Reshaping a minibinder against a GCN5-related N-acetyltransferase

The target was a GCN5-related N-acetyltransferase from Micrococcales.

Target sequence: MTRAPRPQVVVRPAVHPDAEAIAAVHHGSWVETYSDLLPGSHWETDTLERRTERWRRGLESGVPATVVEADGRVVGLALAGDAITVGPHAPVRERHLFMLYVLASHHGTGVGQALLDAVVPPGAPAQLWVAEVNPRARRFYERNGFVADGARHVDEGSGIAEVRLVR

Starting binder sequence: LDPHASAPEALRQARELAAELEREYPNPLDLFDAFSRELDGIKGRLSPTVLAQAARVFRELWFRAFARAI

Every structure and binding outcome here is a computed prediction, untested by experiment.

With Ala55Tyr and Ile70Gly in the first trial, recognition of the target was predicted to improve. Binder Ala55 had lacked a lasting partner, whereas tyrosine hydrogen-bonded to target Glu60 and rested against Ser61. At the binder's tail, glycine replaced a loosely placed isoleucine and formed backbone hydrogen bonds with target Tyr34 and Ala131. Either swap could have supplied the gain, and both entered the baseline, the best design so far.

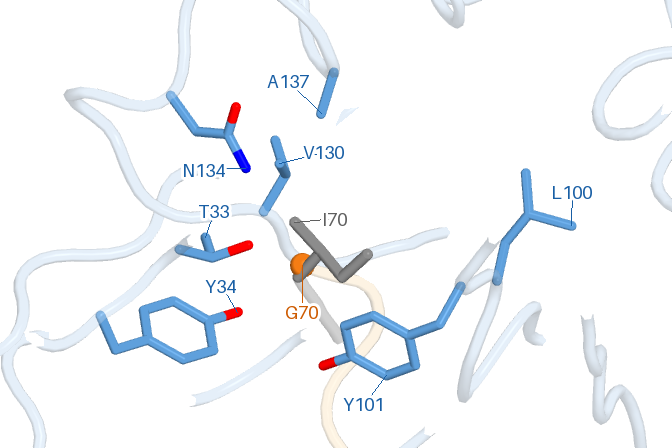
Ile70Gly near target Tyr34, Tyr101 and Asn134, with the old side chain gray, the new residue orange and target residues blue. Each close-up shows one of several predicted models, with close polar atoms joined by dashes; the description keeps to bonds found in a majority of the models.

The second trial made one swap, Trp62Phe, and the predicted outcome was better binding. On the binder's third helix, phenylalanine lost tryptophan's hydrogen bond to the backbone of target Arg54 but kept the packing against Trp55, Gly58, Val63, Leu79 and Met99. The smaller ring may have fitted this hydrophobic patch more comfortably. Phe62 joined the baseline.

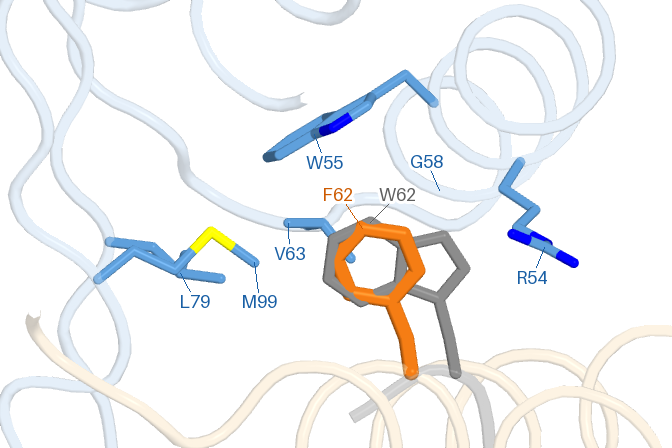
Trp62Phe among target Trp55, Val63, Leu79 and Met99.

Arg59Thr came next: modelled binding deteriorated sharply against the baseline. The binder's arginine had hydrogen-bonded to the backbone of target Ser61 and lain along Ser61, Gly62 and Val63. Threonine only grazed this stretch, probably lacking the reach to follow the target's helix into its loop. Arg59 stayed.

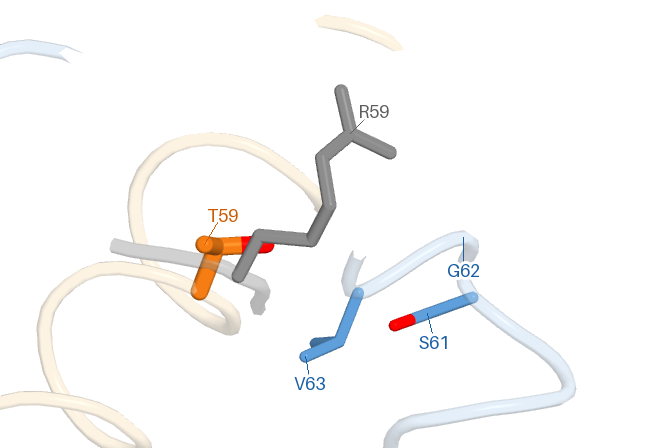
Arg59Thr beside target Ser61, Gly62 and Val63.

As a result of Ser36Asp and Gly70Val, predicted affinity fell. On the binder's second helix, aspartate turned a hydrogen bond with target Arg57 into a salt bridge. Valine met target Tyr141 but gave up glycine's backbone bonds to Tyr34, Ala131 and Asn134, a loss that may have outweighed the new charge pair. Neither swap was kept.

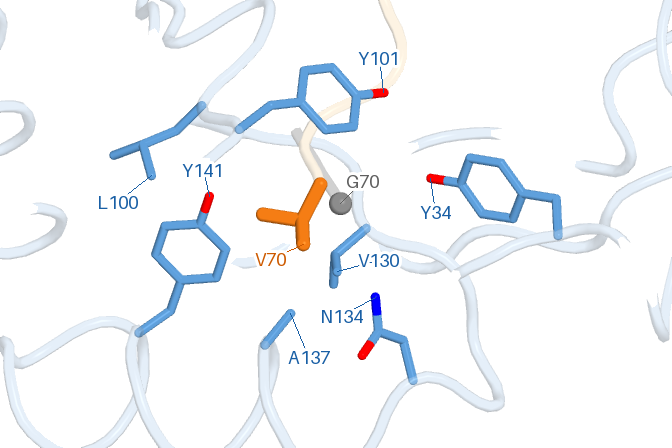
Gly70Val near target Tyr34, Asn134 and Tyr141.

Asp33Gln in the second helix likely made a poorer binder than the baseline. Aspartate had formed a salt bridge with target Arg54, which neutral glutamine hardly touched. This suggested that the negative charge mattered, and Asp33 remained.

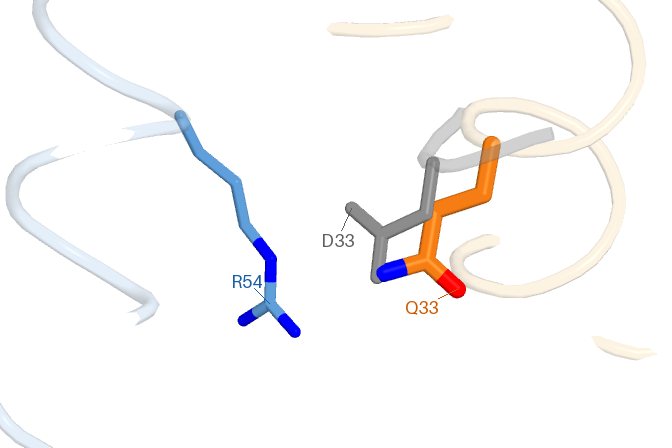
Asp33Gln opposite target Arg54.

With Phe63Leu and Phe66Trp, recognition was expected to continue about unaltered. Leucine still met target Leu79 and Phe98, though no longer Val63, while tryptophan kept phenylalanine's target partners His26, Arg51, Arg54 and Met99. Both sites seemed to tolerate another hydrophobic shape, at least together. The baseline stood.

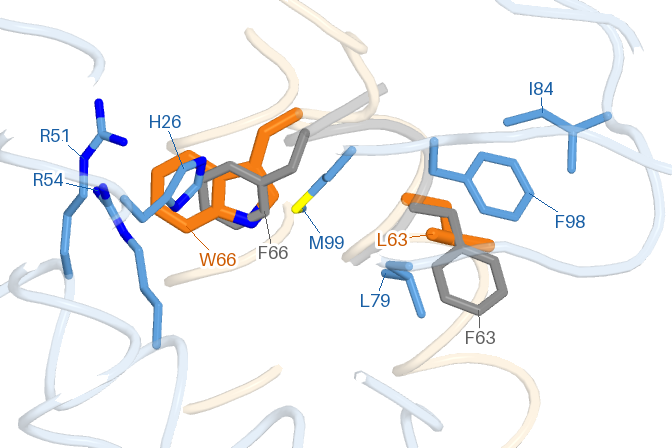
Phe63Leu and Phe66Trp with target His26, Arg54, Leu79, Phe98 and Met99.

The next swap was Phe62Leu, and the computed outcome was a steep decline in binding. Leucine merely brushed target Arg54, Gly58 and Val63, and binder Gly70 lost its bonds to target Tyr34 and Ala131. A smaller, branched side chain apparently could not fill the ring's place, so the swap was dropped.

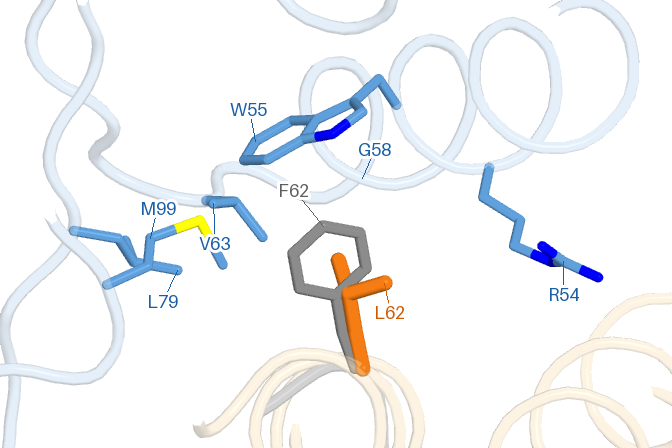
Phe62Leu among target Trp55, Gly58, Val63 and Met99.

Arg59Asn followed: predicted binding fell far below the baseline. Asparagine hydrogen-bonded to target Ser61 but lost arginine's backbone bond and its packing along the loop. Binder Tyr55 also lost its bond to target Glu60. A polar contact alone seemed an inadequate substitute, and arginine was retained.

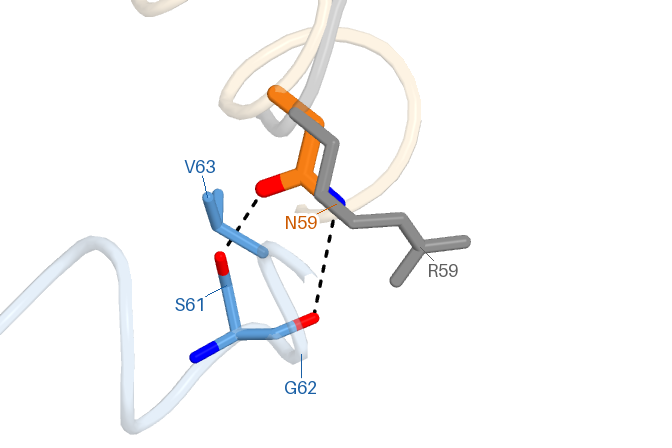
Arg59Asn beside target Ser61, Gly62 and Val63.

As a result of Phe62Thr, computed affinity was essentially neither gained nor lost. The binder shifted, with threonine leaving most of the hydrophobic patch to touch target Gly58 and hydrogen-bond to Ser61. New contacts, including a salt bridge from binder Asp30 to target Arg54, may have compensated for the missing ring. The baseline kept Phe62.

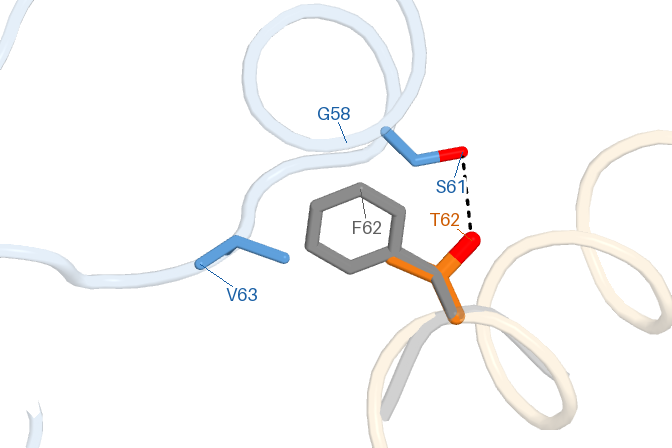
Phe62Thr near target Gly58, Ser61 and Val63, with the old binder laid onto the new pose.

Phe62Met likely gave a weaker binder than the baseline and was set aside. The binder moved here too, but methionine found no stable partner in place of the ring's packing, and bonds to target Arg57 and Glu60 were lost elsewhere. Hydrophobic character alone appeared insufficient at this position.

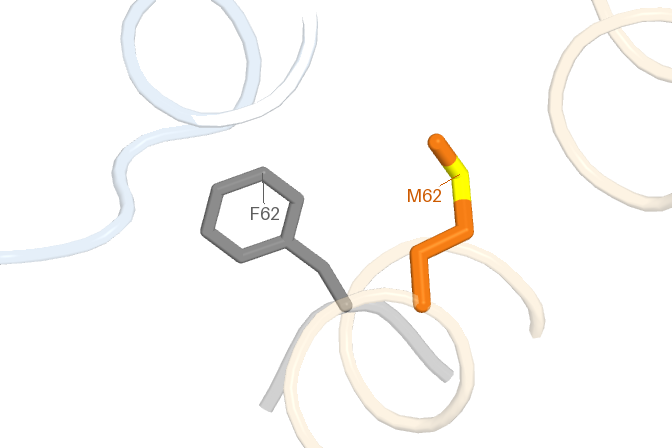
Phe62Met, with the old binder laid onto the new pose and no target residue near enough to draw.

With Arg59His and Arg68Val, recognition was predicted to stay about level. Histidine preserved the bond to the backbone of target Ser61, which threonine and asparagine had both lost. In the binder's tail, valine gave up salt bridges to target Asp155 and Glu162 but packed against Val130 and Ala131 and kept the backbone bond to Tyr101. The two effects could not be separated, and neither swap was adopted.

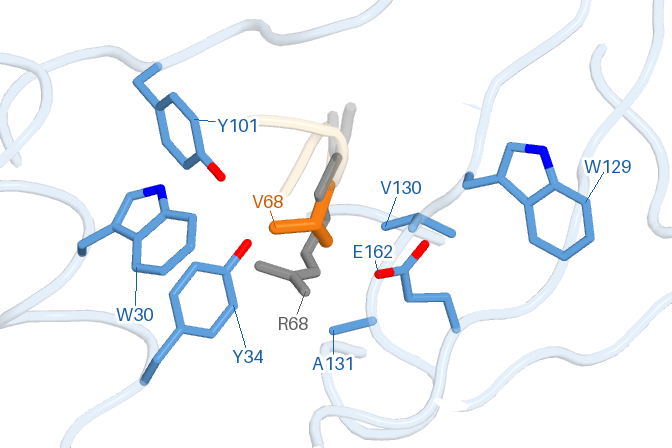
Arg68Val among target Tyr34, Tyr101, Val130, Ala131 and Glu162.

Lys43Gln and Arg59Asn were then made together, and the modelled outcome was a decline in binding. Glutamine lost lysine's salt bridge to target Glu60, while asparagine again held only Ser61. The drop was milder than with Arg59Asn alone, perhaps because removing lysine also relieved repulsion from target Arg57. The baseline was unchanged.

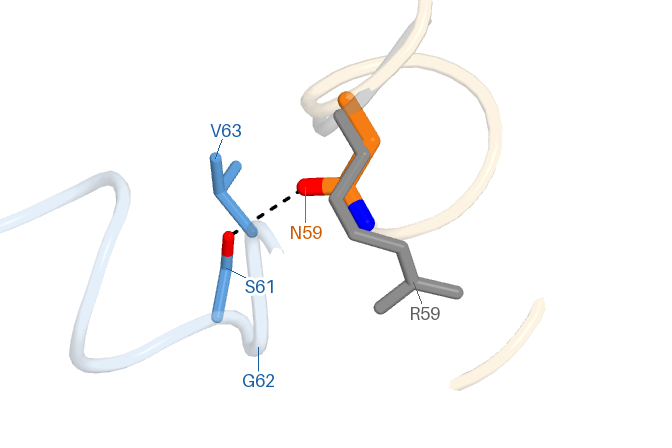
Arg59Asn facing target Ser61, Gly62 and Val63.

Asp33Tyr was tried next: predicted binding deteriorated relative to the baseline. Tyrosine lay against target Arg54 and hydrogen-bonded to it, but could not form aspartate's salt bridge. Like glutamine before it, it pointed to charge as the useful property here, and it was not kept.

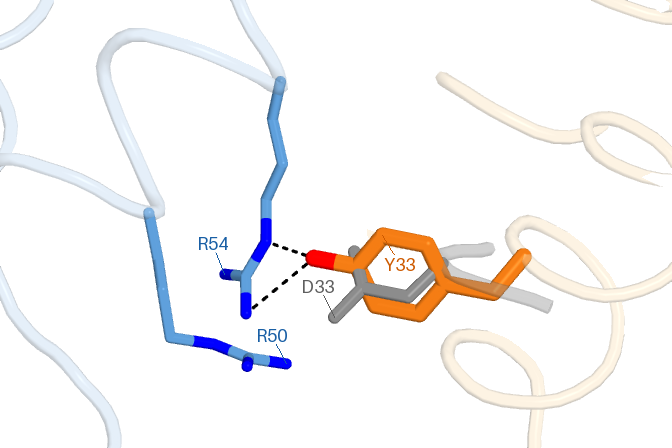
Asp33Tyr near target Arg50 and Arg54.

As a result of Asp40Glu and Phe66Asn, predicted affinity rose greatly. The longer glutamate kept the salt bridge to target Arg57 and added packing against it, despite lying near the like-charged Glu60. Asparagine retained only Met99 of the ring's target partners. Elsewhere, binder Leu29 met target Arg54, and binder Arg68 gained a hydrogen bond to target Tyr34 while losing its salt bridge to Asp155. These mixed changes did not clearly explain so large a gain or single out either swap. Both entered the baseline.

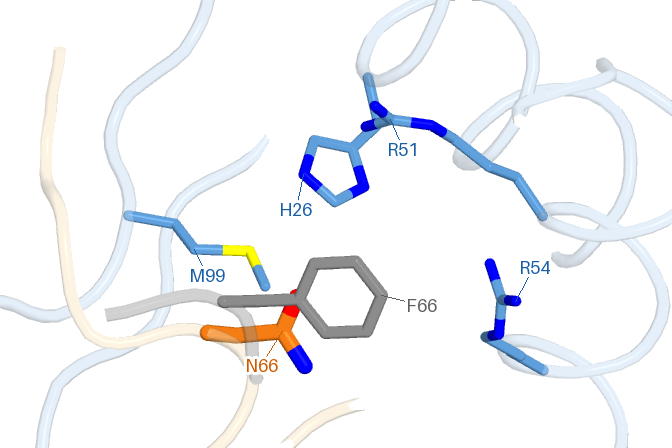
Phe66Asn with target His26, Arg51, Arg54 and Met99.

Phe62Lys and Arg64Glu in the third helix likely made a far poorer binder than this new baseline. No reliable bound arrangement emerged, so new contacts could not be read. Binder Arg64 had only skimmed target Ile84, which made a charge in Phe62's hydrophobic seat the more plausible cause, though unproven. Both swaps were discarded.

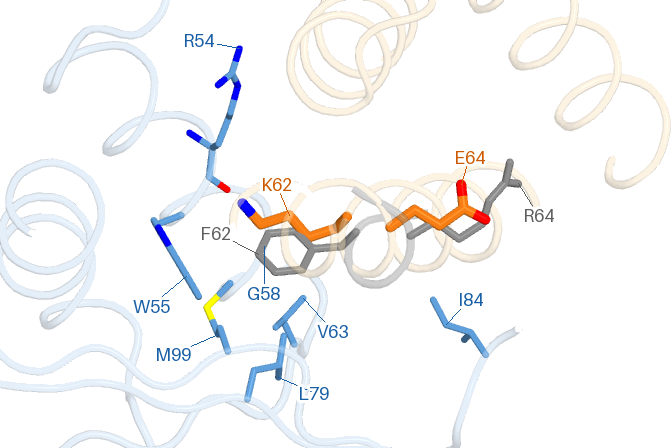
Phe62Lys and Arg64Glu with target Trp55, Val63, Leu79, Ile84 and Met99.

With Leu29Pro and Gly70Asn, recognition was expected to deteriorate severely. Proline lost most of leucine's contact with target Arg54 and may have strained the binder's second helix. Asparagine bonded to target Met99, Leu100 and Asn134 instead of Tyr34 and Ala131, while binder Phe62 lost touch with target Met99. Either swap could have been responsible, and neither went forward.

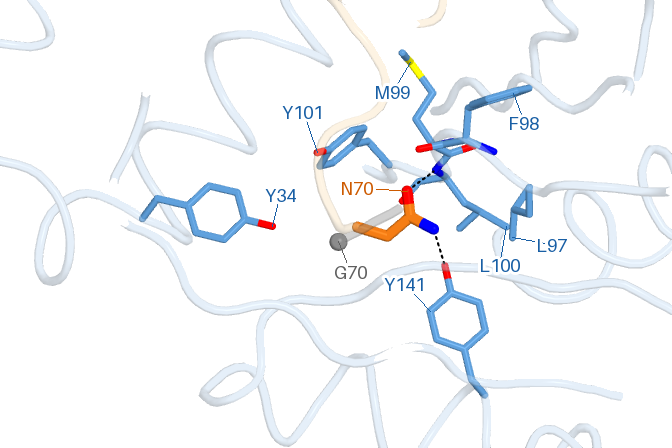
Gly70Asn near target Tyr34, Met99, Leu100 and Tyr141.

The binder's tail then received Ala67Thr and Gly70Gln, and the predicted outcome was little change in binding. Where alanine had made only glancing contacts, threonine met target Val86 and bonded through its backbone to His96. Glutamine exchanged glycine's bonds for others to target Thr33, Leu100 and Tyr141. The tail thus seemed to have another workable arrangement, but the baseline stood.

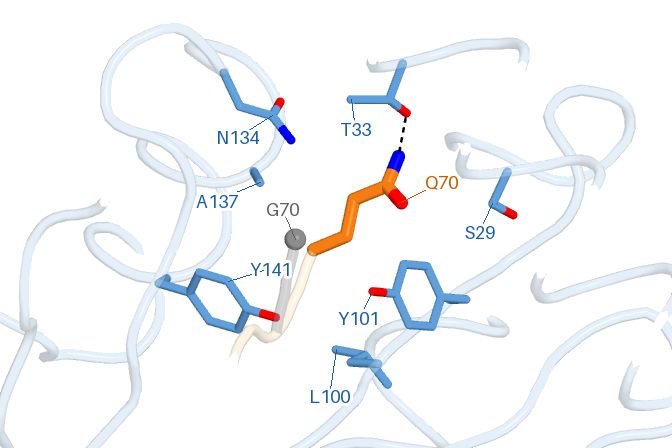
Gly70Gln near target Thr33, Leu100, Tyr101 and Tyr141.

Tyr55Arg and Phe63Asp were paired: modelled binding deteriorated greatly against the baseline. Despite its complementary charge, arginine scarcely engaged target Glu60, to which tyrosine had hydrogen-bonded. Aspartate lost target Leu79 and put a charge against Phe98, probably an unfavorable setting. Binder Arg59 also lost its hold on target Ser61. Neither swap was kept.

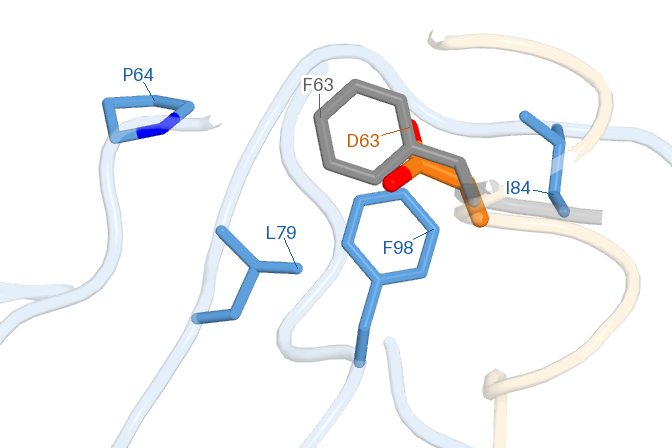
Phe63Asp near target Pro64, Leu79, Ile84 and Phe98.

The best design overall carried Asp40Glu, Ala55Tyr, Trp62Phe, Phe66Asn and Ile70Gly. It had a confidently modelled interface and was predicted to bind far better than the start.

Final binder sequence: LDPHASAPEALRQARELAAELEREYPNPLDLFDAFSRELEGIKGRLSPTVLAQAYRVFRELFFRANARAG

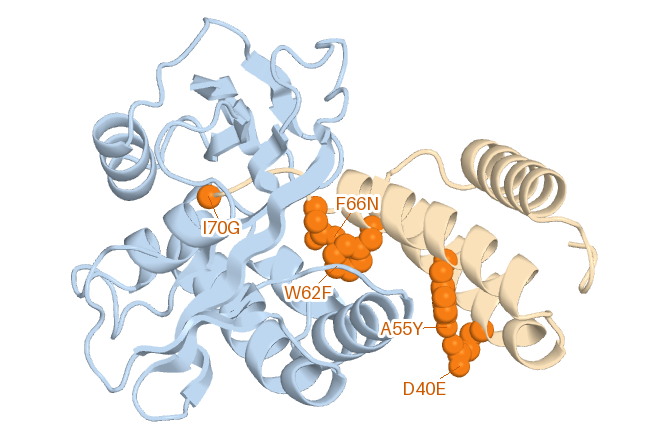
The whole final complex, with the target pale blue, the binder pale orange and side chains that differ from the start as orange spheres.

Taken together, the predictions favored phenylalanine at binder position 62, seated against target Trp55, Val63, Leu79 and Met99, with a hydrophobic neighbor at 63. Leucine and methionine at 62 fared worse, and threonine held level with a shifted pose. Charges at either position appeared best avoided, although they were tried only alongside other swaps.

Along the target's helix, the predictions favored acidic binder residues facing its arginines: Asp33, rather than a neutral side chain, for target Arg50 and Arg54, and Glu40, which arrived together with Asn66, for target Arg57. Binder Lys43 and Tyr55 engaged target Glu60. Binder position 59 called for a side chain able to reach the backbone of target Ser61, meaning arginine or possibly histidine rather than threonine or asparagine.

In the tail, the favored design used backbone hydrogen bonds from binder Arg68, Ala69 and Gly70 to target residues including Tyr34, Phe98, Tyr101, Trp129 and Ala131. Glycine suited the binder's end and glutamine was tolerated in a paired swap, whereas pairs that placed valine or asparagine there were predicted to bind less well.